Q: A leucine on one of the target's helices lies against two side chains of the binder's CDR2. The target is a DUF1694 domain-containing protein from Eubacteriales, possibly one domain of it, and the binder is a nanobody.

Target: MSKSELEKALERGIYGAPELRREEIKKNLGCFRERVLKALTKKQILEPGTYKEILDAILDPRAKRLVITNDVQLSFAMDYINLAHKNKVEFTLVDGHDYSGDIGLVVVSDTAVDIENIFVTQGSS

Starting nanobody: DVQLVESGGGLVQPGGSLRLSCAASESIFKGNAMAWYRQGPGEQRELVAVIDTRGSTGYADSVKGRFTISRDNAKNMVYLLMSNLRPEDTAVYYCNRLSAEPWGQGTQVTVSS

How do they meet?

A: Every structure and binding verdict here is computed, not measured. Numbering runs sequentially along each chain, with no antibody scheme. The binder's CDR2 covers that leucine, target Leu74, and its neighbors. CDR3 reaches target Glu90 and Phe91 on a strand, while the framework rests on helical Met78, Ile81, Asn82 and His85.

Q: The first trial is Ala100Ser, in CDR3, where alanine has no steady target contact. Would it be preferred over the start?

A: Yes, it is predicted to bind better and becomes the incumbent, the design to beat. Ser100 has no lasting contact either, and binder Ser99 stops packing on target Glu90, so the contacts don't explain the gain.

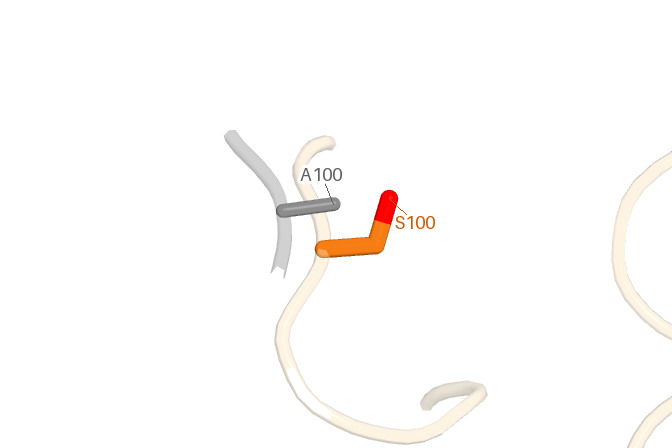
Ala100Ser, with the old side chain gray and the new orange; target residues, blue in close-ups, are too distant to appear here. Only one of the repeated predictions is pictured each time, with dashes for its possible hydrogen bonds; some don't hold up in repeat predictions, and the text doesn't count them.

Q: CDR3's Leu98 packs on target Phe91. How does Leu98Lys change affinity?

A: The prediction lowers it, so leucine stays. Lysine only grazes target Glu90. Binder Val50 picks up Phe91, but the framework loses Leu47's backbone hydrogen bond to target Asn82 and Trp103's packing on target His85, which may outweigh that.

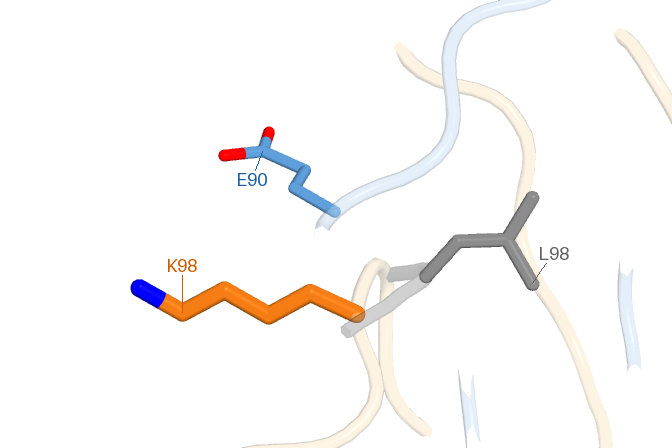
Leu98Lys in overlay, with target Glu90.

Q: Neighboring Ser99 now also lies against target Phe91. Does Ser99Val hold on as well?

A: No, its modelled hold is weaker. Valine merely brushes target Glu90 and Phe91; its branched shape may fit this loop less comfortably.

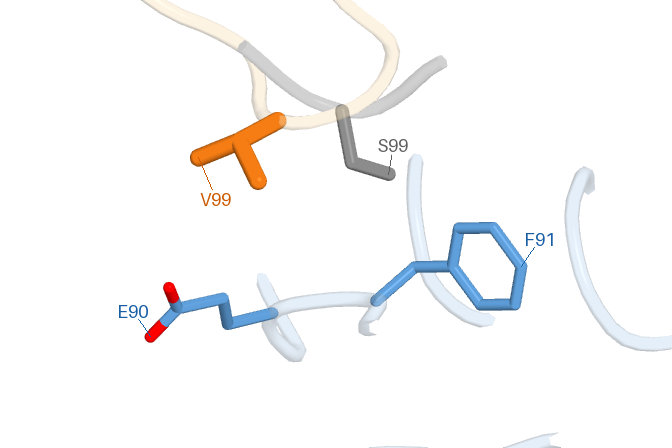
Ser99Val with target Glu90 and Phe91.

Q: Ala33, in CDR1, lightly touches target Leu74. Would Ala33Lys be preferred?

A: No, predicted binding is far worse, and no reliable complex emerges. A long, charged side chain probably cannot fit beside this hydrophobic patch.

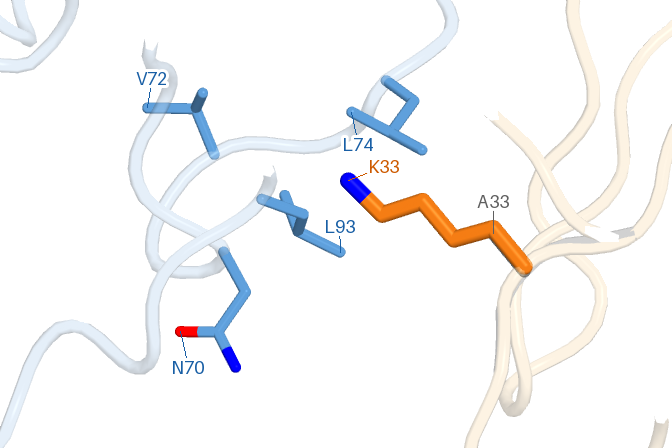
Ala33Lys in overlay, with target Asn70, Val72, Leu74 and Leu93.

Q: CDR2's Asp52 has no steady target contact in the incumbent. What does Asp52Gly do to affinity?

A: Computed affinity falls sharply, and the placement becomes uncertain. Lost contacts can't account for it; perhaps aspartate shapes the loop and glycine loosens it.

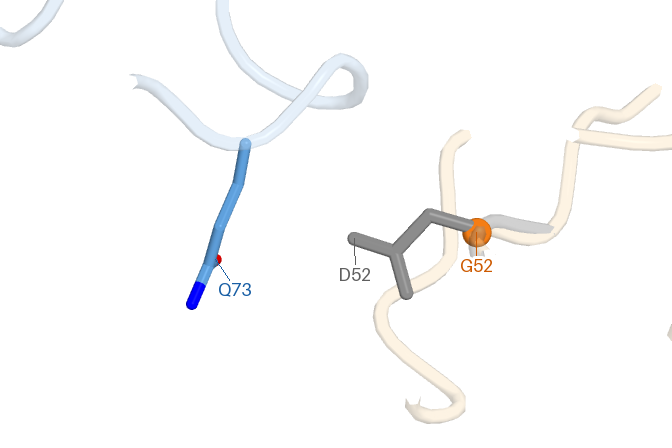
Asp52Gly in overlay, with target Gln73.

Q: Gly58, also in CDR2, skims target Ser75 and Met78. Does Gly58Glu keep the same grip?

A: No, the expected grip is much weaker, with no dependable pose. Glycine likely lets the loop approach the helix, leaving no room for glutamate.

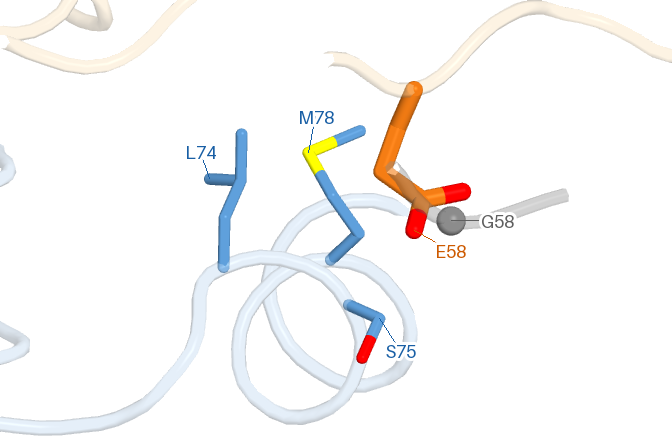
Gly58Glu with target Leu74, Ser75 and Met78.

Q: Would Leu98Arg, replacing the leucine on target Phe91, be preferred?

A: No, the incumbent is predicted to bind far better. The variant finds no convincing pose, possibly because arginine's broad, charged tip suits that space poorly.

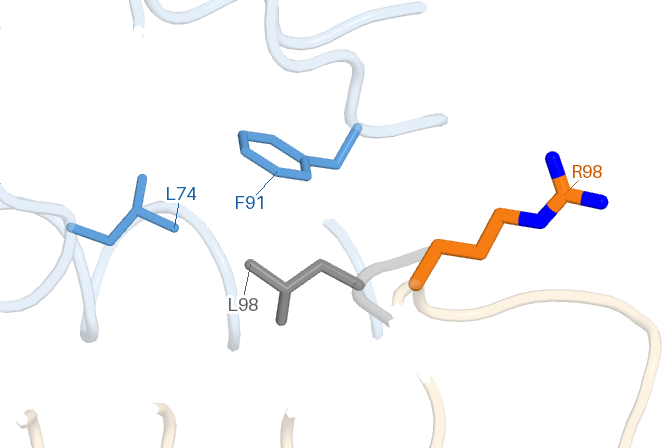
Leu98Arg in overlay, with target Leu74 and Phe91.

Q: CDR2's Ser56 just reaches target Gln73. How does Ser56Arg affect affinity?

A: It probably lowers it, by the prediction. Arginine finds no steady partner, the binder shifts, and its Trp103 leaves target His85. Length or positive charge could be responsible.

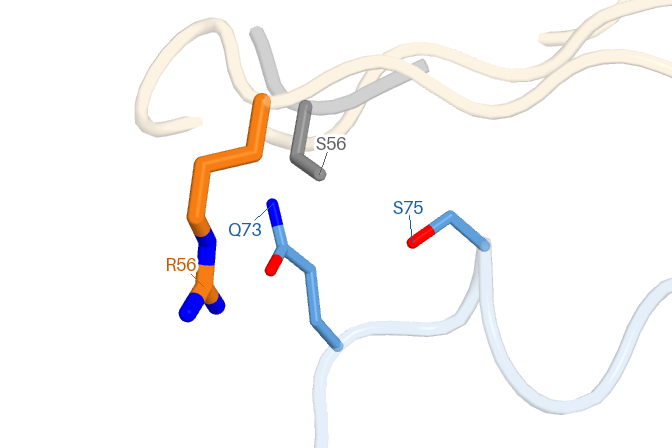
Ser56Arg with target Gln73 and Ser75.

Q: Leu98Ile swaps the leucine on target Phe91 for its isomer. Does it hold as well?

A: No, it is predicted to hold less well. Isoleucine still packs on Phe91, so the contacts offer no explanation, though branching nearer the backbone may matter.

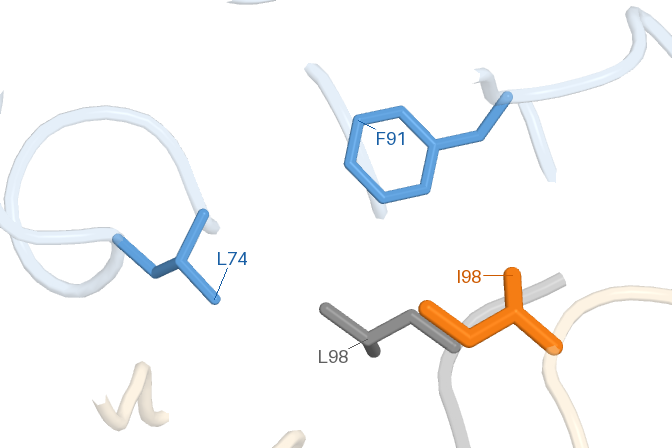
Leu98Ile with target Leu74 and Phe91.

Q: Tyr59, in CDR2, grazes target Met78. Would Tyr59Trp be favored?

A: No, modelled binding is far worse and the pose unreliable. So light a contact explains little; the larger ring may disturb the nanobody's own packing.

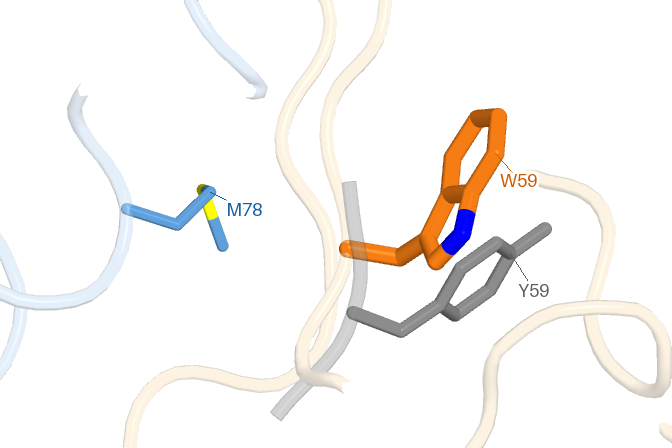
Tyr59Trp with target Met78.

Q: Back at the serine that brushes target Gln73, how does Ser56Asp change affinity?

A: The prediction raises it, making this the incumbent. Asp56 packs on target Leu74 and hydrogen-bonds to its backbone. Binder Asp52 also packs on Leu74, and binder Arg54 settles against target Asn70, hydrogen-bonding to its backbone. A short carboxylate suits the exposed backbone amides typical of a helix's start, and may anchor the whole loop.

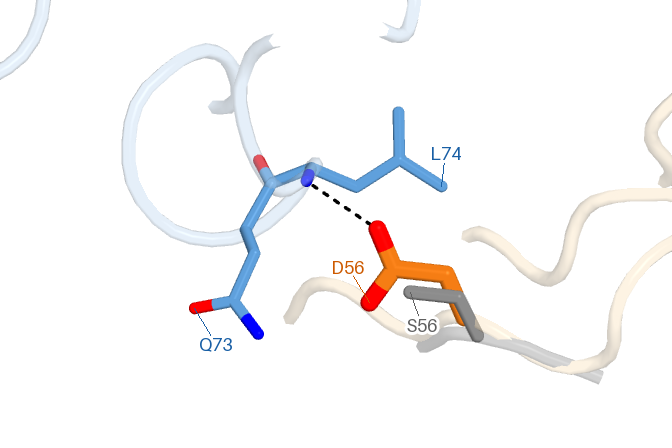
Ser56Asp in overlay, with target Gln73 and Leu74.

Q: Asp56Tyr replaces that aspartate on target Leu74. Does the hold persist?

A: No, the computed hold is far weaker, without a trustworthy pose. Tyrosine is presumably too bulky to reproduce the short-range backbone bond.

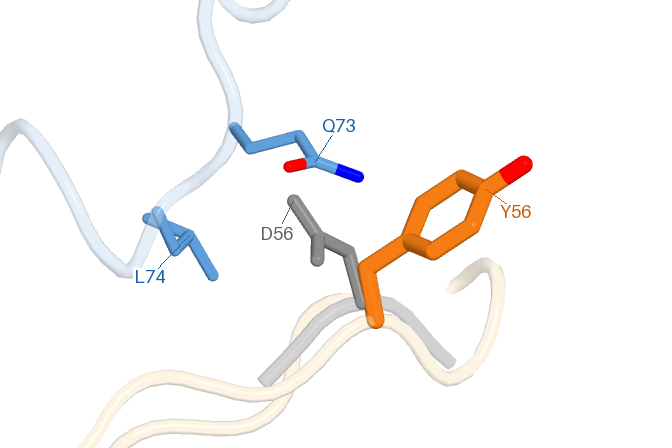
Asp56Tyr in overlay, with target Gln73 and Leu74.

Q: CDR2's Arg54 packs on target Asn70 and bonds to its backbone. Would Arg54Ser be preferred?

A: No, it is expected to bind far worse. Serine makes no lasting contact, and binder Asp52 and Asp56 stop packing on target Leu74. Arginine's reach apparently steadies its neighbors.

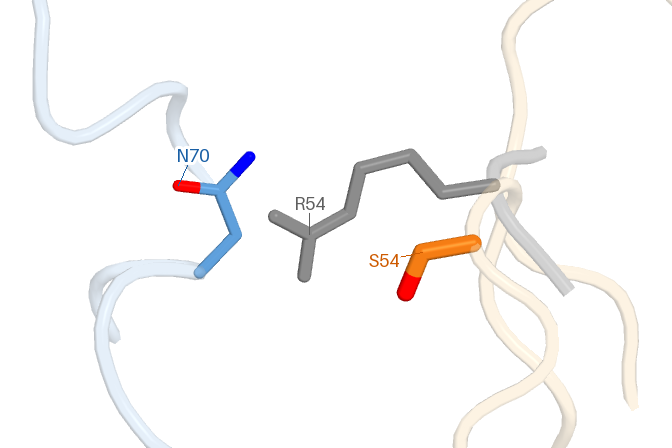
Arg54Ser with target Asn70.

Q: And how does Arg54Lys, at the same contact with target Asn70, change affinity?

A: Predicted affinity drops, though less than with serine. Lysine only skims Asn70, and binder Asp56 loses its Leu74 packing. Charge alone seems insufficient without arginine's flat, hydrogen-bonding tip.

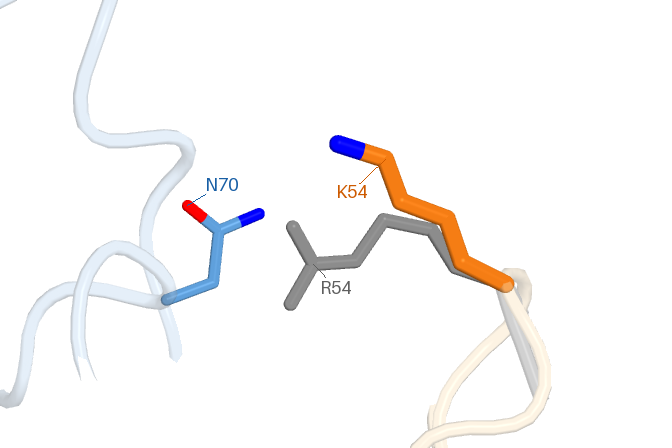
Arg54Lys with target Asn70.

Q: Leu98 still packs on target Phe91. With Asp56 present, does Leu98Lys hold as well as the incumbent?

A: Yes, and even better in the prediction, so it takes over. Lys98 packs on target Glu90, binder Ser99 hydrogen-bonds to target His85, and binder Ala33 packs on target Leu93. Gone are the hydrogen bonds from binder Gln44 and Leu47 to target Lys86 and Asn82, and Asp52's packing on Leu74. This substitution lost earlier, and only position 56 differs, so an anchored CDR2 may let lysine settle beside the oppositely charged glutamate.

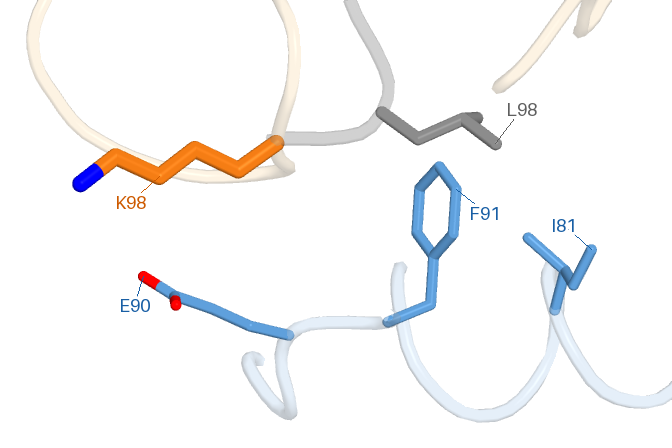
Leu98Lys with target Ile81, Glu90 and Phe91.

Q: CDR2's Thr57 lightly touches target Leu74 and Ser75. Would Thr57Trp be preferred?

A: No, predicted binding is far worse, so threonine stays. Trp57 forms a backbone-to-backbone hydrogen bond with Ser75, but binder Ser99 loses its bond to target His85. The large ring may tilt the binder at CDR3's expense.

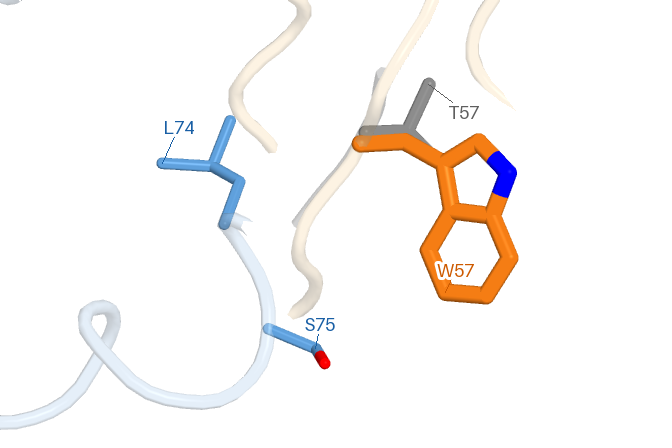
Thr57Trp with target Leu74 and Ser75.

Q: Which design is best overall?

A: Ser56Asp + Leu98Lys + Ala100Ser, predicted to bind far better than the start, with moderate confidence in its interface.

Final nanobody: DVQLVESGGGLVQPGGSLRLSCAASESIFKGNAMAWYRQGPGEQRELVAVIDTRGDTGYADSVKGRFTISRDNAKNMVYLLMSNLRPEDTAVYYCNRKSSEPWGQGTQVTVSS

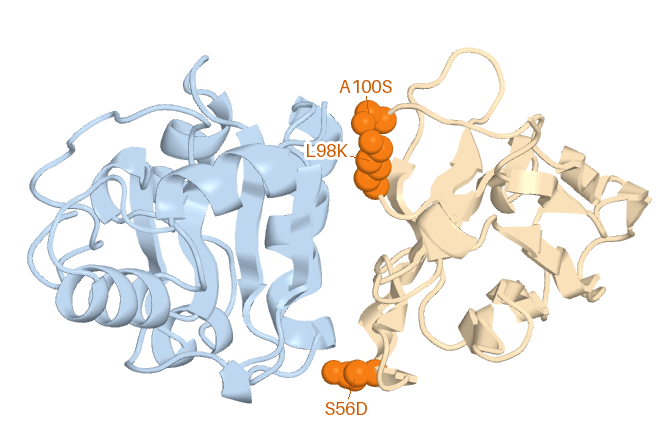
The final complex, target pale blue and binder pale orange, with the substituted side chains as orange spheres.

Q: What does this target want from a binder?

A: The predictions favor a hydrophobic center: binder Val50 on target Leu74, Met78 and Phe91, Leu47 on Met78 and Ile81, and Ala33 on Leu93. Binder Tyr37 packs on target His85, which also hydrogen-bonds to the backbone of binder Arg45.

Around that center, they favor precise polar contacts. In CDR2, Arg54 and Asp56 bond to the target backbone at Asn70 and Leu74, with Asp52 retained. In CDR3, Ser99 and Ser100 hydrogen-bond to target His85 and Glu90. Position 98 does best with leucine when 56 is serine, but lysine beats leucine once Asp56 is present.

They disfavor bulky replacements at binder positions 33 and 56 through 59, glycine at 52, serine or lysine at 54, arginine or isoleucine at 98, and valine at 99. Binder Asp61 remains near the like-charged target Asp79, a possible repulsion that no trial tests.